Q: The target is an MbcA/ParS/Xre antitoxin family protein from Pseudomonadaceae: MLLALLWDKAWPSQGKPKWISTRRVRALAKAVNQSAIEIFGNQKETERWLKAPNKALGGNSPASLCKTEDGAIQVRRVLHAVKW

The starting antibody Fv, numbered sequentially along each chain, is: VH: EVQLVESGGGLIQPGGSLRLSCVVSGFDSDAYHLSWIRQAPGKGLEWVSVIFPGGGTNYADSVKGRFTISRDSSQNTLYLQMNSLRAEDTAVYYCARGSQVLGAWGQGTLVTVSS VL: DIQMTQSPSPLSASVGDRVTITCQASQDIGNKLNWYQQKPGKAPKLLIHDASSLQAGVPSRFSGSGSGTDFTFTISSLQPEDIATYYCQQFRNNRYTFGGGTKVEIK

Folding the sequences together gives this model.
Amino acid sequence: MLLALLWDKAWPSQGKPKWISTRRVRALAKAVNQSAIEIFGNQKETERWLKAPNKALGGNSPASLCKTEDGAIQVRRVLHAVKW
Amino acid sequence: EVQLVESGGGLIQPGGSLRLSCVVSGFDSDAYHLSWIRQAPGKGLEWVSVIFPGGGTNYADSVKGRFTISRDSSQNTLYLQMNSLRAEDTAVYYCARGSQVLGAWGQGTLVTVSS
Amino acid sequence: DIQMTQSPSPLSASVGDRVTITCQASQDIGNKLNWYQQKPGKAPKLLIHDASSLQAGVPSRFSGSGSGTDFTFTISSLQPEDIATYYCQQFRNNRYTFGGGTKVEIK
Repeated sequence: MLLALLWDKAWPSQGKPKWISTRRVRALAKAVNQSAIEIFGNQKETERWLKAPNKALGGNSPASLCKTEDGAIQVRRVLHAVKW
Repeated sequence: EVQLVESGGGLIQPGGSLRLSCVVSGFDSDAYHLSWIRQAPGKGLEWVSVIFPGGGTNYADSVKGRFTISRDSSQNTLYLQMNSLRAEDTAVYYCARGSQVLGAWGQGTLVTVSS
Repeated sequence: DIQMTQSPSPLSASVGDRVTITCQASQDIGNKLNWYQQKPGKAPKLLIHDASSLQAGVPSRFSGSGSGTDFTFTISSLQPEDIATYYCQQFRNNRYTFGGGTKVEIK
């Protein structure tokens, strides 16, 4: 019960209202940008990475994927790997 | 298995040049920060240079203008071109992977700069 | 640039002693400090990341704490195999900085 409340899955992913998806996408994209600046150590290298085609992302740029919730989650996972 | 293997160390006279190689395996070299870290005999660790996933670079002030870091992604190899070598560049040179955390290291290669 | 001041150096202790090493950053680095162990003739090995997170396979006698500028690395009960030099490290502003190292020896 408590874990279900923490998952933000009150709505099916295919049936989510657009405004909820947009707000969550914006929050995730902001979190990705902030984490990337910390991990890369500067804004210039972060911007370069976000805009470049990325092999781990199927050739898509991180920036292009951050326009959807699922894309932003995927970028966040790849970004956390870069830390190591 | 993530591995990094340095080579190219040796004895060189002051003013000389040397290129170090670090062959990596188990990961895409273009996707990670890669660094050179050195350790003079009996001394501590000193960061030398980093190359970013996007190809940007940075250097310690002590080597800037003399050393160049580069990467050949087709061969999964990191390089350090060292020019105008000085006695204080004598050290074991390690390559390492990671940005905030240097989680994987090579075994090191010894560079000795001596008359 | 961020300076990392590490103490003591060197350190002698007996087997079974609690060993404490400190690292001080010249600026606030949050919890973004890592600890490495280096045995003679070997590359450094990551023990602790993000101040207090223990790497898998690292014995539980090792621990870390701190945030901001003051960080502590502890060996709760020193073992003979813990003879090594220990380094703290941070990454900020496109630069890595290591502490000067603490060589831990058995009395």

A: Every structure and effect on binding here is a computational prediction, not a measurement.

Q: Heavy His33 in CDR-H1 rests against target Phe40. What does His33Phe do?

A: Predicted affinity is higher, and this variant becomes the running best. Phe33 keeps that contact and also reaches target Ile39 and Val82. A nonpolar ring probably suits this hydrophobic patch better than polar histidine.

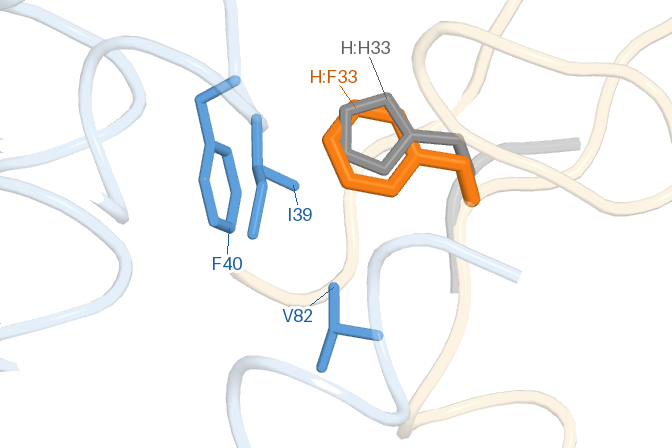
Heavy His33Phe with target Ile39, Phe40 and Val82, showing the old side chain in gray, the new in orange and the target's residues in blue. These views use one predicted model apiece and draw its polar contacts as dashes; the description keeps to bonds found in a majority of the models.

Q: Heavy Ser99 in CDR-H3 touches target Ile39 and hydrogen-bonds to target Lys83's backbone; light framework His49 touches target Trp84. What about heavy Ser99Gln + light His49Tyr?

A: The pair is predicted to bind far worse. Both keep their partners, but heavy Gln100 and light Lys32 lose bonds to target Glu38, and light Asn94 its bond to target Asn42. Either mutation could be unsettling the neighbors.

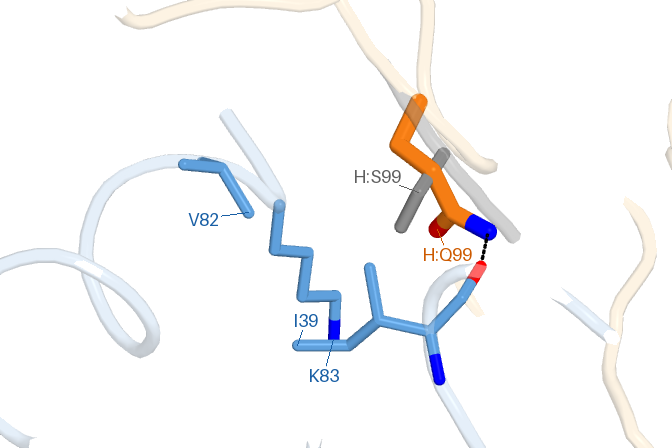
Heavy Ser99Gln with target Ile39, Val82 and Lys83.

Q: Heavy Gly54 in CDR-H2 grazes target Arg48 and Trp49. How does Gly54Asp fare?

A: The modelled interface deteriorates sharply. Asp54 forms a salt bridge with target Arg48 but also sits near target Glu45, where repulsion may outweigh the gain.

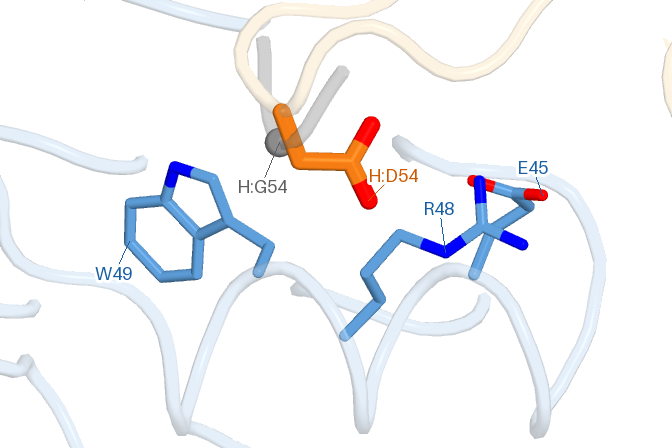
Heavy Gly54Asp with target Glu45, Arg48 and Trp49.

Q: Next is heavy Gly54Ala + Gly56Ser + Gln100Arg. Gly54 skims target Arg48 and Trp49, Gly56 skims target Glu45 and Arg48, and Gln100 hydrogen-bonds to target Glu38's backbone.

A: This is predicted to strengthen binding, and all three carry forward. Ala54 leans on target Arg48, Ser56 hydrogen-bonds to target Glu45 and Arg48, and Arg100 keeps the backbone bond, though near positive target Lys83. Small, neutral side chains plausibly suit the mixed charges facing CDR-H2, but no mutation can be credited alone.

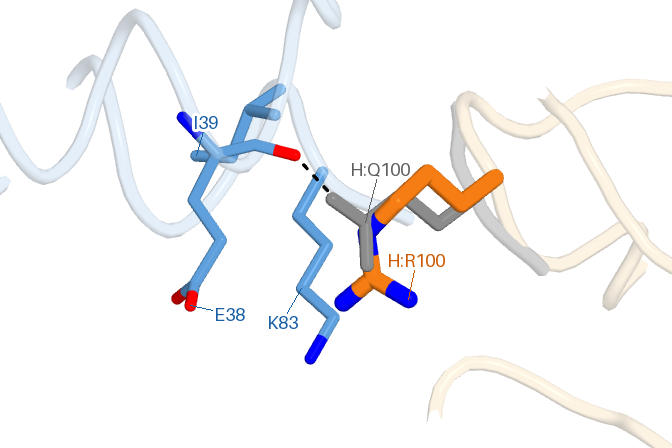
Heavy Gln100Arg with target Glu38, Ile39 and Lys83.

Q: Heavy Gly98 in CDR-H3 only brushes target Lys83 and Trp84. What follows from Gly98Trp?

A: It is expected to hurt. Trp98 finds no lasting partner, while heavy Tyr32 and Arg97 lose their hold on target Trp84. The bulk may reshape the loop.

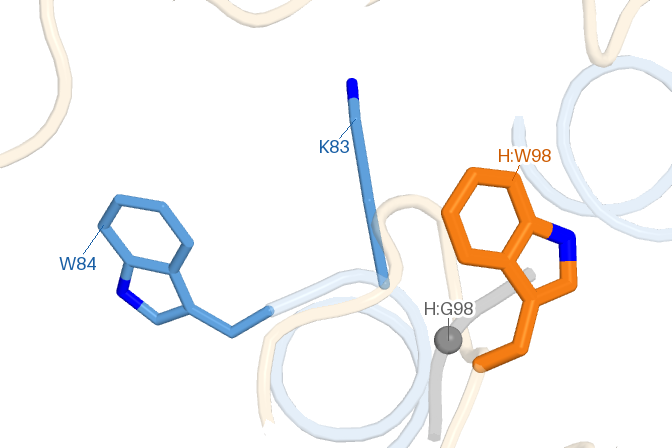
Heavy Gly98Trp with target Lys83 and Trp84.

Q: And heavy Gly98Tyr, at that same glycine?

A: Predicted affinity is again lower than the running best's. Tyr98 makes no stable contact, the same Trp84 contacts vanish, and heavy Ser99 loses its main-chain pairing with target Lys83. The loop seems to need glycine's smallness or flexibility.

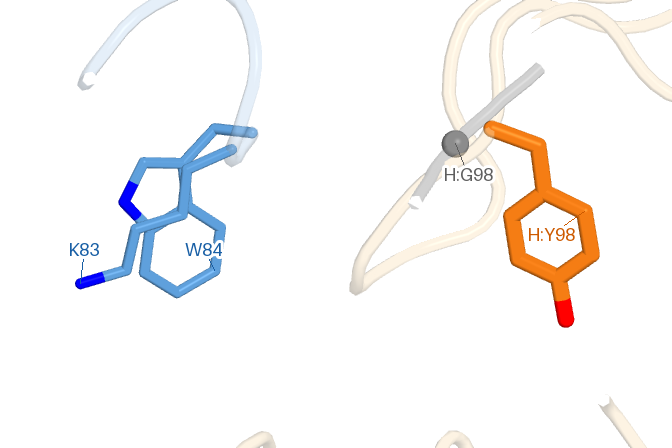
Heavy Gly98Tyr with target Lys83 and Trp84.

Q: Heavy Ala31 in CDR-H1 grazes target Val82, and heavy Gly103 in CDR-H3 has no regular partner. What about Ala31Leu + Gly103Ala?

A: The modelled interface improves, making this the running best. Leu31 reaches target Ala56, Ala103 meets target Trp84, and heavy Tyr32 gains contact with target Val82. Added nonpolar contact is the likely reason, though each mutation's share is unknown.

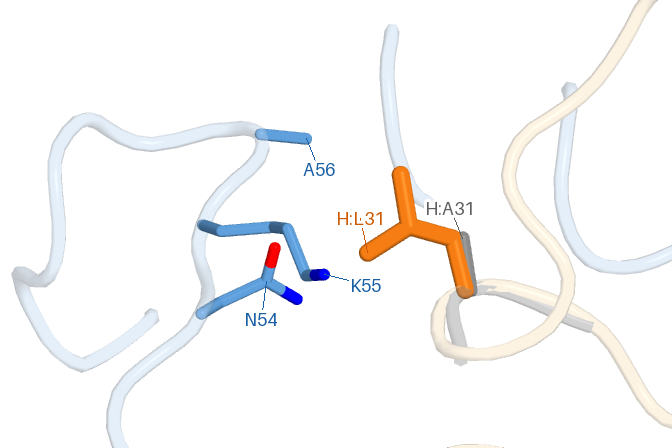
Heavy Ala31Leu with target Asn54, Lys55 and Ala56.

Q: Heavy Phe52 in CDR-H2 lies against target Phe40 and Glu45, and heavy Ser99 bonds to target Lys83's backbone. What does Phe52Asn + Ser99Glu do?

A: It is predicted to weaken binding greatly. No reliable complex emerges, so new contacts cannot be read. Losing the aromatic ring, crowding position 99, or both could be responsible.

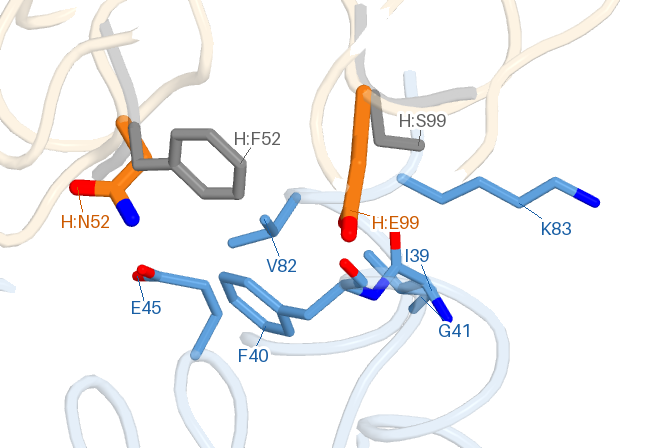
Heavy Phe52Asn + Ser99Glu, overlaid on the earlier design's pose, with target Ile39, Phe40, Glu45 and Lys83.

Q: Now heavy Asp28Glu + Leu31Ile + Pro53Val. Asp28 forms a salt bridge with target Lys55, Leu31 touches target Ala56, and Pro53 touches target Phe40 and Trp49.

A: Predicted affinity is much lower. Ile31 keeps its contact, but Glu28 loses the bridge, and Val53 and heavy Phe52 both leave target Phe40. Heavy Phe33 also loses target Ile39 and Val82. Proline may hold the hydrophobic cluster in shape, though it is not changed alone.

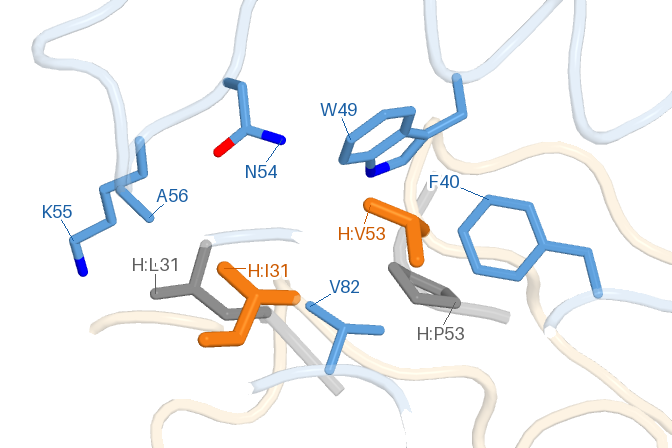
Heavy Leu31Ile + Pro53Val with target Phe40, Trp49 and Ala56.

Q: What does heavy Ser99Gln do by itself, replacing the serine bonded to target Lys83's backbone?

A: This variant is predicted to bind worse. Gln99 gains a hydrogen bond to target Ile39's backbone, but heavy Arg100, heavy Ala103 and light Asn94 lose target Glu38, Trp84 and Asn42, respectively. The longer side chain probably displaces its neighbors.

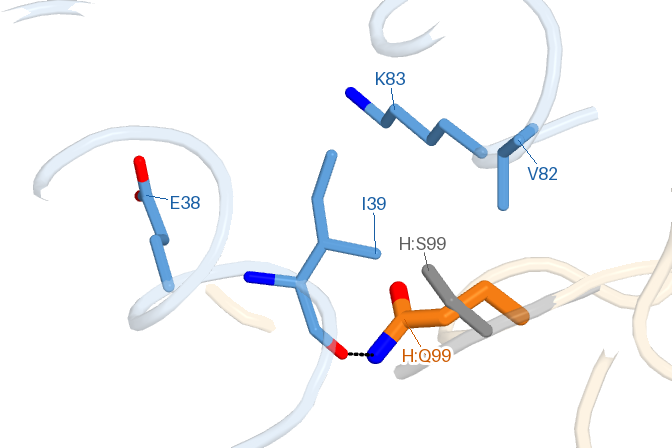
Heavy Ser99Gln with target Glu38, Ile39 and Lys83.

Q: Heavy Asp30 pairs with target Lys55, heavy Ser56 bonds to target Glu45 and Arg48, and light Asn94 in CDR-L3 bonds to target Asn42. What about heavy Asp30Arg + heavy Ser56Arg + light Asn94Thr?

A: That is expected to hurt badly, and the binder's placement becomes uncertain. Both arginines would face positive target residues, so repulsion is plausible, but there are no dependable contacts to confirm it.

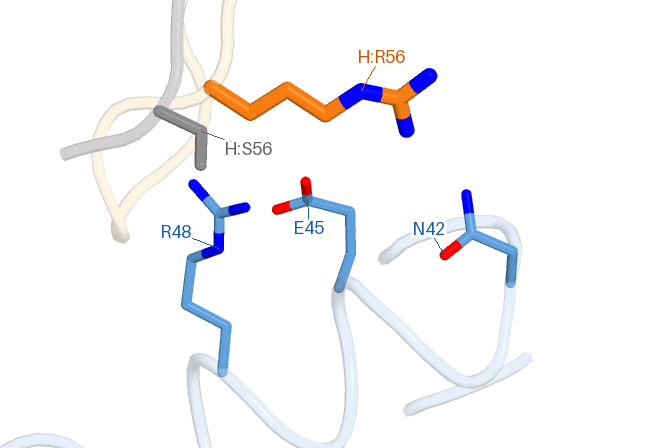
Heavy Ser56Arg with target Asn42, Glu45 and Arg48.

Q: Heavy Leu31, Tyr32 and Ala54 touch target Ala56, Val82 and Arg48, respectively. How does Leu31Ser + Tyr32Phe + Ala54Leu fare?

A: The modelled interface deteriorates. Phe32 adds target Ala81 and Leu54 adds target Trp49 and Ala52, while Ser31 gives up target Ala56. That loss may matter, but the contacts do not clearly explain the result.

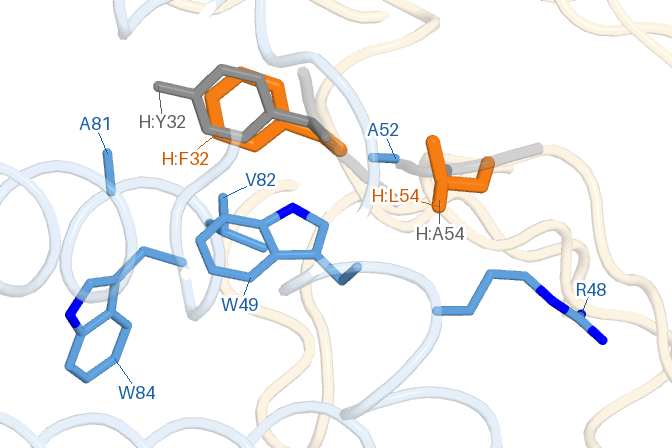
Heavy Tyr32Phe + Ala54Leu with target Arg48, Trp49, Ala52, Ala81 and Val82.

Q: Next is heavy Asp30Pro + heavy Tyr32Lys + light Gln55Leu. Asp30 pairs with target Lys55, Tyr32 touches target Val82, and Gln55 in CDR-L2 grazes target Trp84.

A: Predicted affinity falls steeply. Heavy Lys32 bonds to the backbone of target Val82 and Trp84, but light Leu55 has no lasting contact, and neither heavy Pro30 nor Asp28 bridges to target Lys55. Losing that charge pairing probably contributes.

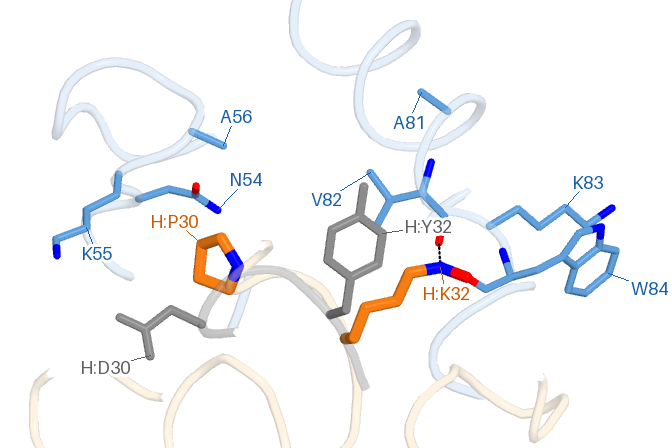
Heavy Asp30Pro + Tyr32Lys with target Lys55, Val82 and Trp84.

Q: What about heavy Asp28Glu + Phe33Ile + Pro53Phe? Asp28 pairs with target Lys55, Phe33 covers target Ile39, Phe40 and Val82, and Pro53 touches target Phe40 and Trp49.

A: The variant is predicted to bind much worse. Glu28 keeps the salt bridge this time, but Ile33 retains only target Phe40, which Phe53 and heavy Phe52 both lose. The hydrophobic patch seems to demand shape as well as nonpolar character.

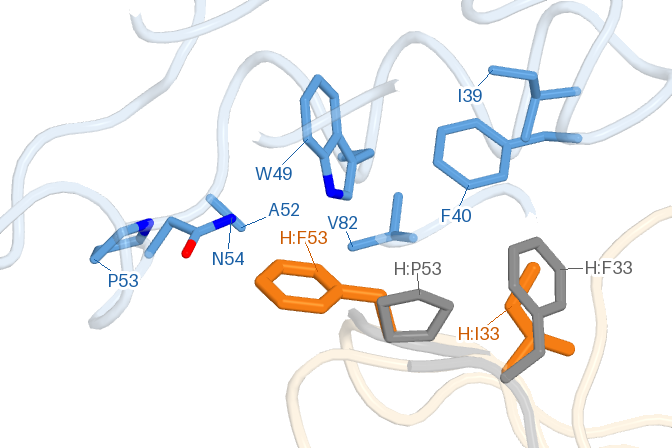
Heavy Phe33Ile + Pro53Phe with target Ile39, Phe40, Trp49 and Val82.

Q: Heavy Ser99 bonds to target Lys83's backbone through both its hydroxyl and its main chain. What does Ser99Ala do?

A: Predicted affinity is essentially unchanged, and the running best keeps serine. Ala99 preserves the main-chain bond and the packing, suggesting that small size matters more than the hydroxyl.

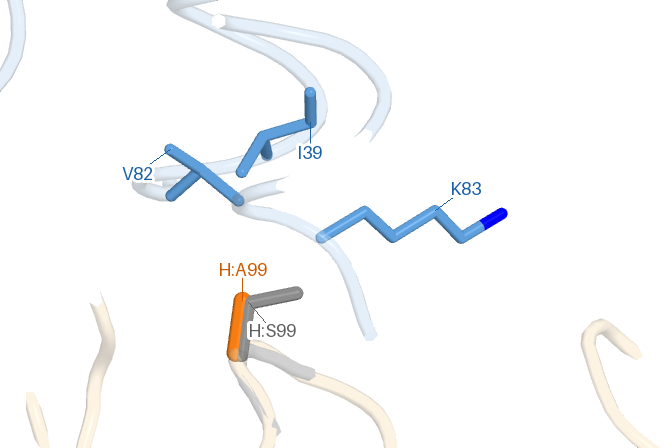
Heavy Ser99Ala with target Ile39, Val82 and Lys83.

Q: Heavy Arg97 in CDR-H3 hydrogen-bonds to target Trp84's backbone. And Arg97Ile?

A: This single mutation is predicted to weaken binding severely, leaving no trustworthy pose. Isoleucine's side chain cannot make that bond, so arginine may anchor the end of the target chain, support its own loop, or both.

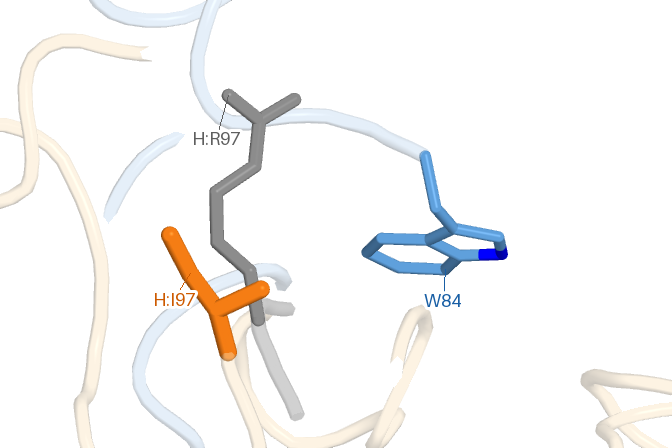
Heavy Arg97Ile with target Trp84.

Q: Consider heavy Asp28Thr + heavy Phe33Pro + light Lys32Arg. Asp28 pairs with target Lys55, Phe33 covers the patch around target Phe40, and Lys32 in CDR-L1 pairs with target Glu38.

A: The modelled interface deteriorates greatly. Thr28 and Arg32 lose their salt bridges, Pro33 merely skims target Val82, and heavy Ser99 loses its bonds to target Lys83. Several losses probably add up.

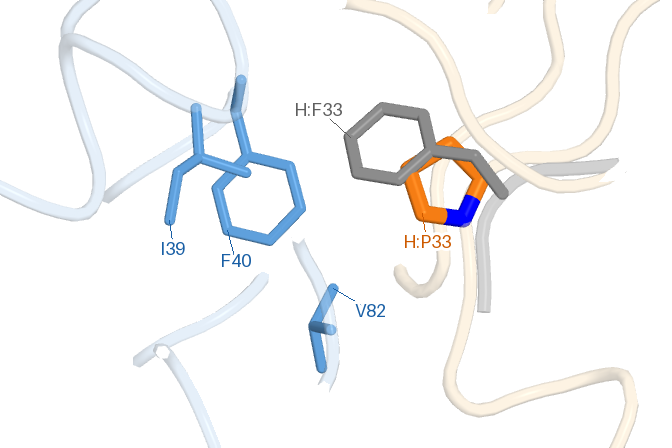
Heavy Phe33Pro with target Ile39, Phe40 and Val82.

Q: Heavy Ser56 bonds to target Glu45 and Arg48, and heavy Arg97 to target Trp84's backbone. What about Ser56Arg + Arg97Lys?

A: The pair is expected to hurt. Lys97 keeps the backbone bond, while Arg56 forms a salt bridge with target Glu45 but sits near target Lys44 and Arg48. Repulsion may outweigh that bridge, though Lys97 could also contribute.

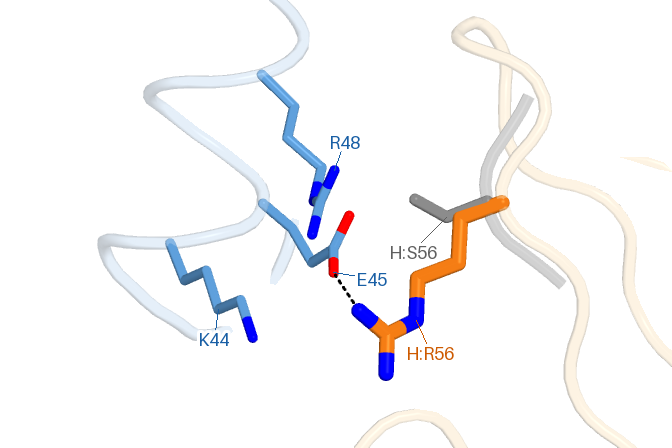
Heavy Ser56Arg with target Lys44, Glu45 and Arg48.

Q: Which design is best overall?

A: The one carrying heavy Ala31Leu + His33Phe + Gly54Ala + Gly56Ser + Gln100Arg + Gly103Ala, with the light chain unchanged. It is predicted to bind far better than the start: VH: EVQLVESGGGLIQPGGSLRLSCVVSGFDSDLYFLSWIRQAPGKGLEWVSVIFPAGSTNYADSVKGRFTISRDSSQNTLYLQMNSLRAEDTAVYYCARGSRVLAAWGQGTLVTVSS VL: DIQMTQSPSPLSASVGDRVTITCQASQDIGNKLNWYQQKPGKAPKLLIHDASSLQAGVPSRFSGSGSGTDFTFTISSLQPEDIATYYCQQFRNNRYTFGGGTKVEIK

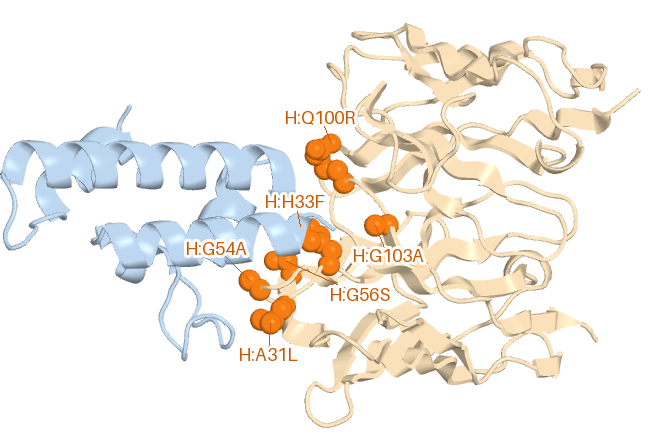
The final complex, with the target pale blue, the binder pale orange and side chains differing from the start as orange spheres.

Q: What does this target want from a binder?

A: The predictions favor well-fitted nonpolar side chains over target Ile39, Phe40 and Val82, above all heavy Phe33, alongside heavy Tyr32, Phe52 and Pro53. At target Lys83 and Trp84, they favor heavy Arg97 as a hydrogen-bond donor, glycine at heavy 98, and serine or alanine at heavy 99.

With less certainty, they favor small neutral residues at heavy 54 and 56, facing target Glu45 and Arg48, and nonpolar contact from heavy Leu31 and Ala103. The best design also pairs heavy Asp28 and Asp30 with target Lys55, light Lys32 with target Glu38, and light Asp50 with target Lys83.

They disfavor bulk at heavy 98 and 99, charges facing the target's mixed Glu45 and Arg48 surface, and new contacts that come at the cost of their neighbors' existing ones.